Student: The target is an ester cyclase from Streptomyces.

Target sequence: MTDLDAVRRDRGTAEDTVRRFFTTLTAPGEPPPLNDLLDEDAHSHDPMNPQDTIGLDNIRAEHRMWHAAFDAAFAVEDLLAQGDRACARWTWRATHTGEFLGIAPTGRRVAMTGTTFFRLGADGKITELWWQHDQLGLMEQLGALDELEQ

Starting minibinder sequence: SQDLKELFIALYLSLYLAKRMPKGGSFVDEITLDNPNGTTFEAHVRREDDGSVSVDVYDADGNFLASTSVPDSASVDEDLALILALAREVLR

This is the structural model for those sequences.
């Protein structure tokens, strides 16, 4: 196989995995297992958290916390992949239906944009992901910053 | 200011997590602001034996900047107010 064929194949595989990842996160009800998509020891980096989330079980628990607070869906707006790396630009739209960070459900419709950078392993599973999202905007929409004065 | 909003959110998240760890637990949260200087702080967070949470903030050189203590009985509104005051003091 030529190097170009390998690059094209890797890009298609990474793109497919990342699209399936966001489809899985958008599915209603209990989130399905992510073990087909994420490495058992995957590392998730989110500036919202003081510590990285390490391991598939912990990443699933983090997703359950978000899913318990919001009825939400991701829309992938842009997706670029090359080799063992990919980056998605997305919009997340939700209704605030459960407790989030101590804030009782408000029923508000909220939206947040962000990007996620992915690294995949030789088996095509995600080994590392870096979230960057507009958490400040989300907290403002939930009313958490209403008492902030300059 | 954008710096204040970012620091406030980061410190509130640390407080939220600290209230859910076992009493006596502690951690250090390294906070880097998205500004041209890349301003960095260390928040040393402890849940005390009485359930209160102590938050001590240091600059990148290890100099103490400010602290607060949040009672176990604090409401969400009190949590937000105490963390806002802390963030303002840190950036003074």

Every structure and outcome here is a computed prediction, not a measurement.

The first mutant is L to F at position 13, in the binder's first helix, where the leucine rests against the target's M48 and L101. How does it fare?

Tutor: The predicted effect is negative, so the starting design remains the parent, the best design so far and the basis for the next mutant. No reliable placement on the target emerges, which leaves no contacts to explain the result.

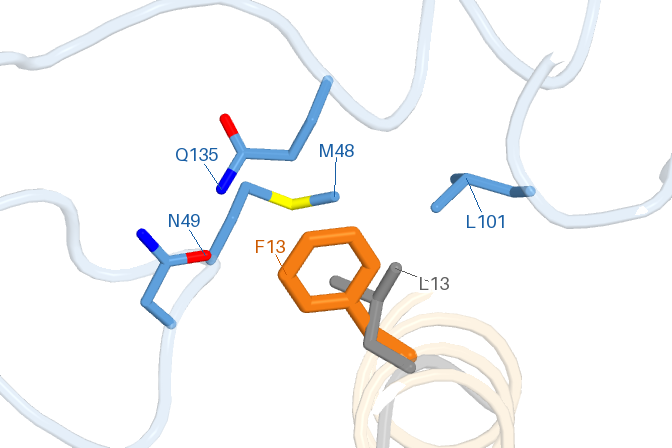
L to F at position 13, with the old side chain in gray, the new one in orange, and target residues M48, N49, L101 and Q135 in blue. Only one of the repeated predictions is pictured each time, with dashes for its possible hydrogen bonds; the text goes by what most predictions agree on, which may be fewer bonds.

Student: What about L to K at position 84, in the second helix? The leucine touches the target's L148.

Tutor: That mutant is far superior by the score and becomes the parent. K84 keeps the contact with target L148, adds L145, and hydrogen bonds to the backbone of A144 and D146. Lysine probably suits this loop because its carbon chain can lie against leucines while its amine reaches exposed carbonyls. Elsewhere, the backbone of binder S1 gains a hydrogen bond to target E149.

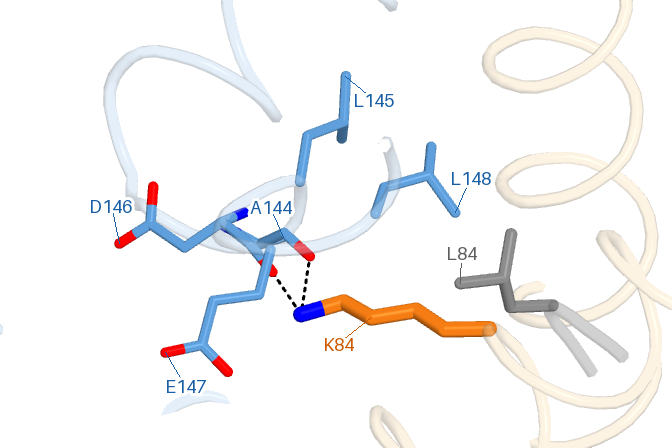
L to K at position 84, beside target residues A144 through L148.

Student: In the same helix, V76 lies against the target's G102 and I103. What does V to G at position 76 do?

Tutor: It is predicted to be advantageous and is carried forward. The glycine only grazes target G102, but binder L13, L17 and L80 gain contacts with target P50, Q51 and A144, respectively. Some others disappear, including that of binder L13 with target L101. Removing the side chain may let the binder settle a little differently.

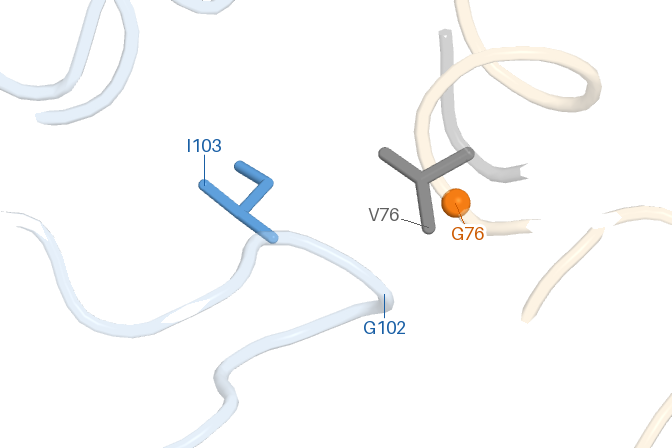
V to G at position 76, with target G102 and I103.

Student: Next come L to F at position 17 and R to M at position 20, both in the first helix. L17 contacts target P50 and Q51, while R20 just brushes target N49 and M65.

Tutor: The pair is predicted to be tolerated, without a gain, so the parent stays. F17 touches the same residues as the leucine, and M20 makes no lasting contact. The larger ring seems to find nothing more to grip on this loop.

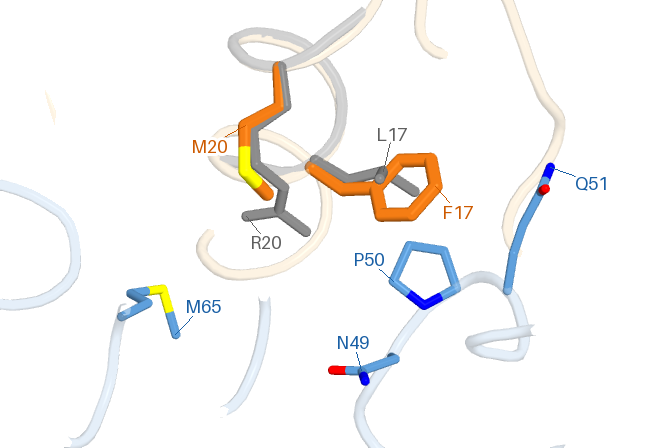
L to F at position 17 and R to M at position 20, near target N49, P50, Q51 and M65.

Student: What happens with L to F at position 13 in the present parent, where the leucine sits against target M48 and P50?

Tutor: The predicted effect is neutral, and the replacement is not kept. F13 reaches target M48, L101, Q135 and M139, a largely nonpolar patch, though the wider contact brings no clear benefit. The same replacement is damaging in the starting design, so its effect appears to depend on the rest of the binder.

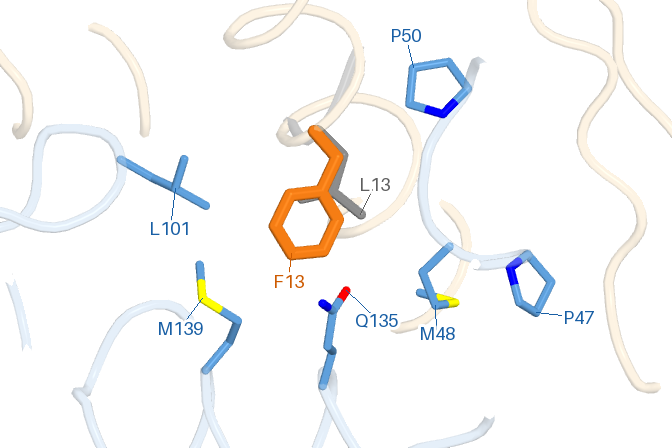
L to F at position 13, among target M48, P50, L101, Q135 and M139.

Student: And K to F at position 84? The lysine bonds to the backbone of target A144 and D146 and lies along L145 and L148.

Tutor: This is predicted to be severely damaging, and the lysine stays. F84 touches only target L148, and binder S1 loses its bond to target E149. A phenyl ring cannot donate hydrogen bonds to the loop's carbonyls, and nonpolar bulk is apparently no substitute.

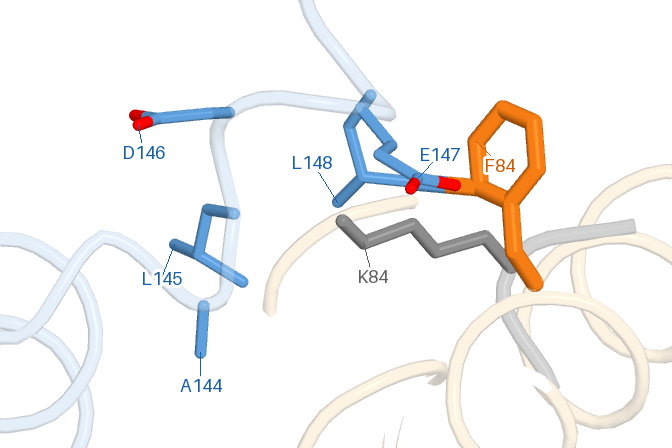
K to F at position 84, alongside the target loop from A144 to L148.

Student: How about G to S at position 76, where the glycine hardly reaches target G102?

Tutor: The mutant is inferior by the score, so glycine is retained. Serine makes the same faint contact, while binder L13 shifts from target P50 to L101 and binder L17 loses target Q51. That partly restores the pattern seen with valine, suggesting that even a small side chain here alters how the binder sits.

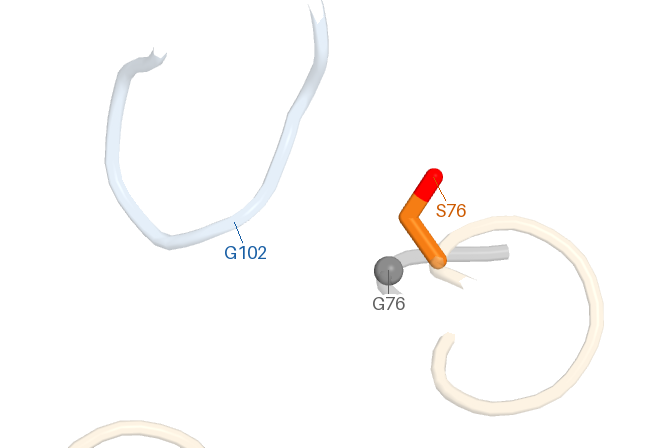
G to S at position 76, next to target G102.

Student: In the first helix, Y16 leans on target L101 and G102. What follows from Y to Q at position 16?

Tutor: It is level with the parent by the score and is not adopted. Q16 keeps target L101 but loses G102. Meanwhile, binder R20 gains contact with target M65, and binder R88 bonds to the backbone of target Q150. Either the ring contributes little or those gains offset its loss.

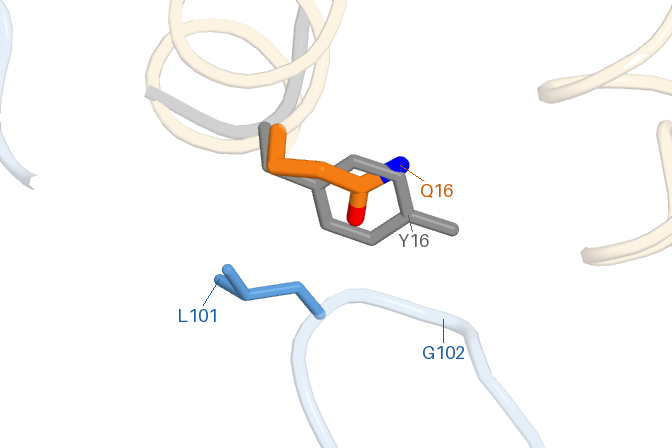
Y to Q at position 16, with target L101 and G102.

Student: Near the start of that helix, L4 touches target L148. What about L to V at position 4?

Tutor: The replacement is predicted to be tolerated, leaving the parent as it is. Valine still meets target L148 and also touches E149, so a shorter nonpolar side chain seems sufficient.

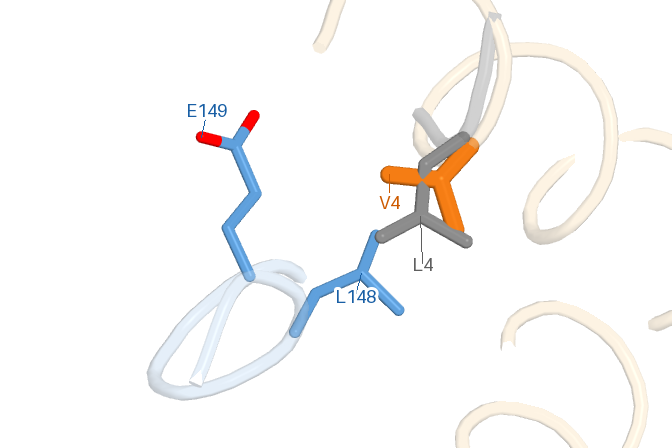
L to V at position 4, near target L148 and E149.

Student: Another mutant combines L to F at position 4 with F to R at position 27. L4 contacts target L148, and F27, in the binder's first strand, skims target P50 and Q51.

Tutor: The predicted effect is strongly negative, and neither replacement is kept. The binder's position on the target is too uncertain to read contacts from. The ring might crowd the target's tail, or arginine might be a poor neighbor for its P50, but neither replacement appears alone, so the cause is unresolved.

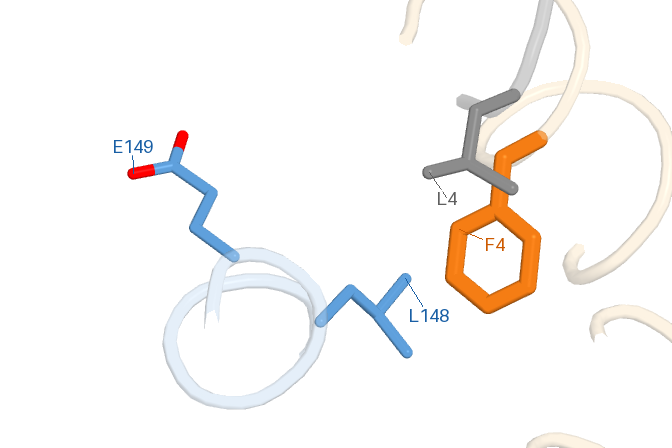
L to F at position 4, with target L148 and E149.

Student: What does K to R at position 84 do? The lysine has its bonds to the backbone of target A144 and D146, plus contacts with L145 and L148.

Tutor: It is predicted to be damaging, so the parent keeps lysine. Arginine forms a salt bridge with target E147 and touches L148, but gives up both backbone bonds and the L145 contact. Positive charge alone appears insufficient; lysine's reach and compact amine probably fit these carbonyls better.

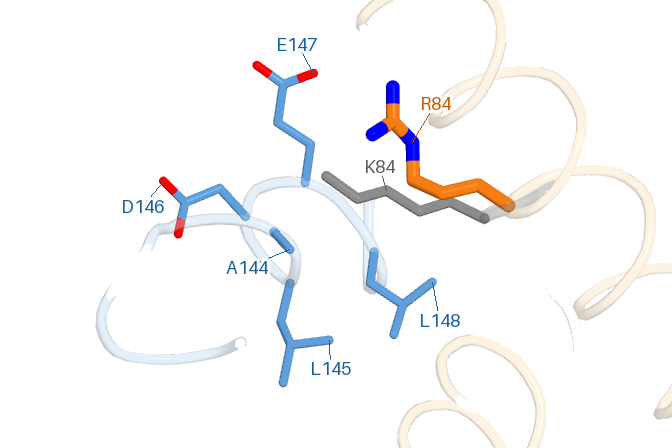
K to R at position 84, with target A144, L145, D146, E147 and L148.

Student: Now take Y to D at position 12 with D to H at position 29. Y12, in the first helix, bonds to the backbone of target L101 and rests on L101 and M139. D29, in the first strand, is at the fringe of target P50.

Tutor: By the score this pair is inferior, and it is set aside. D12 still touches target L101 but loses the hydrogen bond and M139, while H29 settles against target P50. A short, charged side chain beside nonpolar residues is a plausible cause, though the two replacements cannot be separated here.

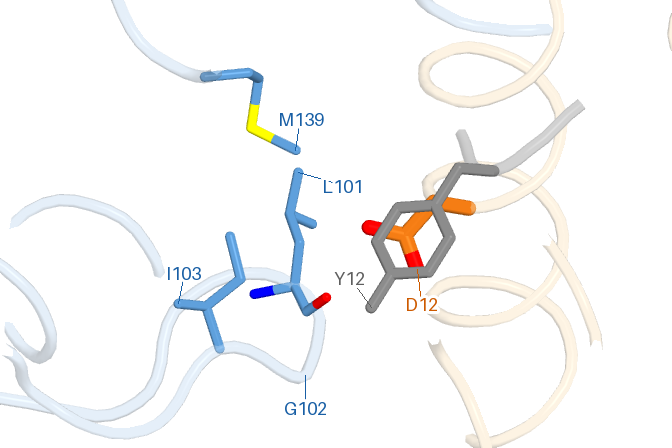
Y to D at position 12, among target L101, G102, I103 and M139.

Student: What about Q to F at position 2? That glutamine, at the beginning of the first helix, has only a glancing contact with target L136.

Tutor: The predicted effect is neutral, and the parent stands. F2 finds no stable partner on the target, so this position probably lies too far out for a ring to help.

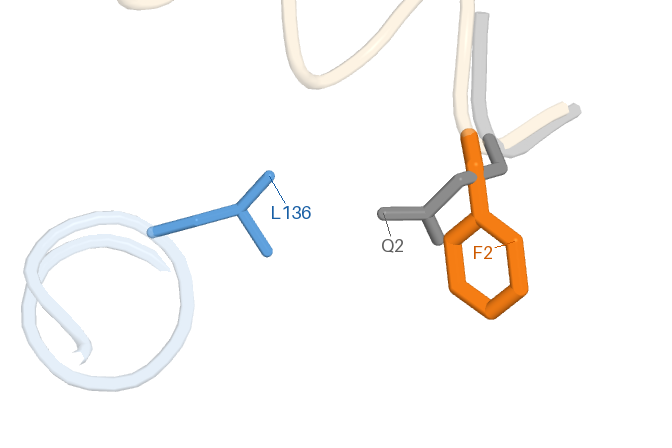
Q to F at position 2, near target L136.

Student: And Y to R at position 12, replacing the tyrosine that bonds to the backbone of target L101 and touches L101 and M139?

Tutor: That mutant is far inferior by the score, so tyrosine stays. Arginine bonds to the backbone of target L101 and A144 and touches I103, but no longer packs against L101 or M139. Contacts made by binder S1, Y16 and L17 are lost too. Both replacements at position 12 give up target M139, suggesting that the ring's packing matters and an extra hydrogen bond cannot make up for it.

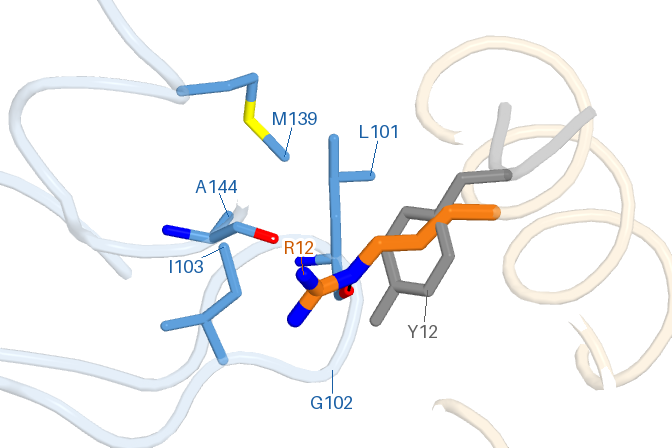
Y to R at position 12, with target L101, I103, M139 and A144.

Student: How do L to A at position 17 and R to Q at position 20 fare together? L17 meets target P50 and Q51, and R20 lightly touches target N49 and M65.

Tutor: They are predicted to be tolerated, with no advantage, and are not carried forward. A17 keeps target P50 but loses Q51, and Q20 has no persistent contact. Side-chain size at position 17 seems to matter little in this parent.

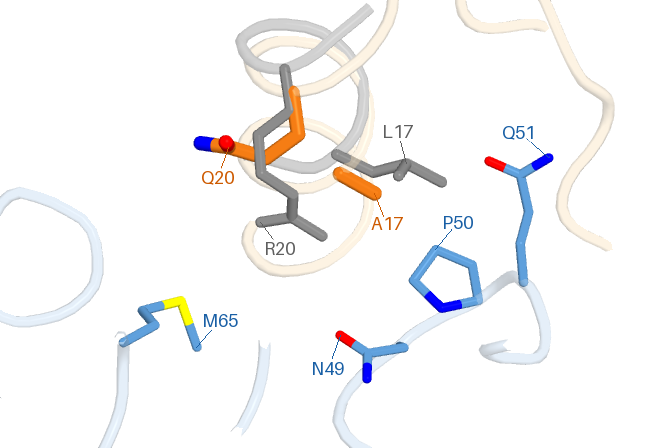
L to A at position 17 and R to Q at position 20, beside target N49, P50, Q51 and M65.

Student: What about L to F at position 13 together with L to A at position 17? L13 touches target M48 and P50, and L17 touches target P50 and Q51.

Tutor: The predicted effect is positive, and this mutant becomes the parent. F13 lies against target M48, L101, Q135 and M139, while A17 keeps target P50. Binder I9 and F27 gain target L136 and P50, respectively. F13 alone gives those same gains with a neutral outcome, so the contacts do not explain the benefit. Positions 13 and 17 are about one helical turn apart, and alanine may leave the ring more room.

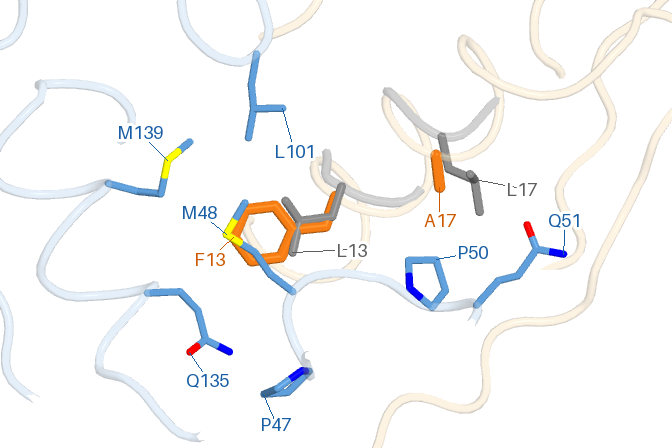
L to F at position 13 and L to A at position 17, among target M48, P50, Q51, L101, Q135 and M139.

Student: In this parent, K84 still bonds to the backbone of target A144 and D146 and touches L145 and L148. What does K to S at position 84 do?

Tutor: Its predicted effect is negative, and lysine is retained. Serine scarcely reaches target E147 and L148, and binder S1 loses its bond to target E149. Serine can donate a hydrogen bond, but it is probably too short to span the gap to the loop.

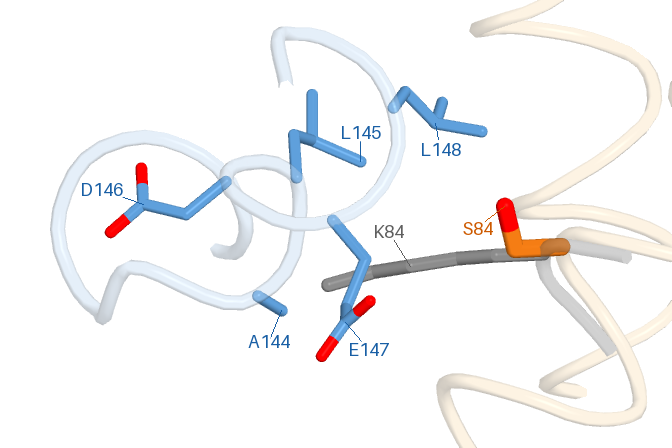
K to S at position 84, facing target residues A144 through L148.

Student: What about A to R at position 81, in the second helix? The alanine has no regular contact with the target.

Tutor: The mutant is about equal by the score, so the parent is unchanged. Arginine makes no lasting contact either, presumably because this position points away from the interface.

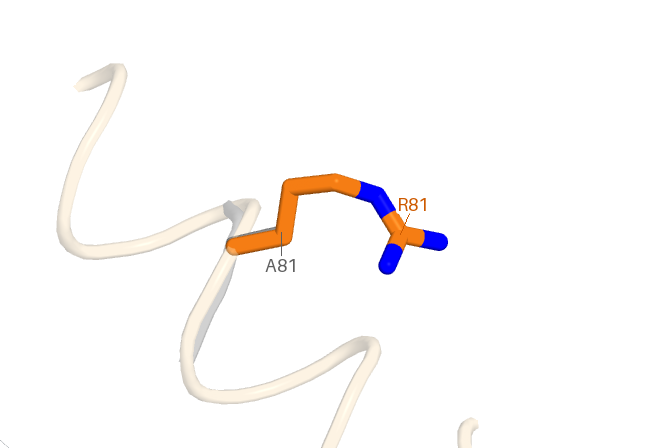
A to R at position 81, with no target residue close enough to be drawn.

Student: Which design is best overall?

Tutor: The one with L to F at position 13, L to A at position 17, V to G at position 76 and L to K at position 84. It is far superior to the start by the score, and its interface is predicted with confidence.

Its sequence is: SQDLKELFIALYFSLYAAKRMPKGGSFVDEITLDNPNGTTFEAHVRREDDGSVSVDVYDADGNFLASTSVPDSASGDEDLALIKALAREVLR

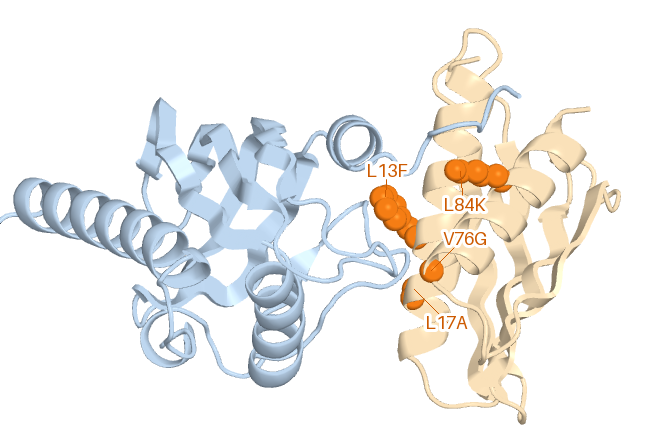
The whole final complex, with the target in pale blue, the binder in pale orange, and side chains that differ from the start as orange spheres.

Student: What does this target want from a binder?

Tutor: The predictions favor a mostly nonpolar face on the first helix, supported by hydrogen bonds to the backbone of the target's loops. The clearest preferences are lysine at position 84, reaching target A144 and D146, and tyrosine at position 12, bonding to target L101 while covering M139. Binder L4, F8 and I9 together cover target L136, M139, L145 and L148, and binder K5 forms a salt bridge with target E140, though positions 5, 8 and 9 are never varied.

They also favor glycine at position 76, and phenylalanine at 13 when paired with alanine at 17. Positions 2, 16, 20 and 81 tolerate the replacements seen here, as position 4 tolerates valine. They argue against leucine, phenylalanine, arginine or serine at 84, valine or serine at 76, and arginine at 12. Two pairs are also disfavored: aspartate at 12 with histidine at 29, and phenylalanine at 4 with arginine at 27.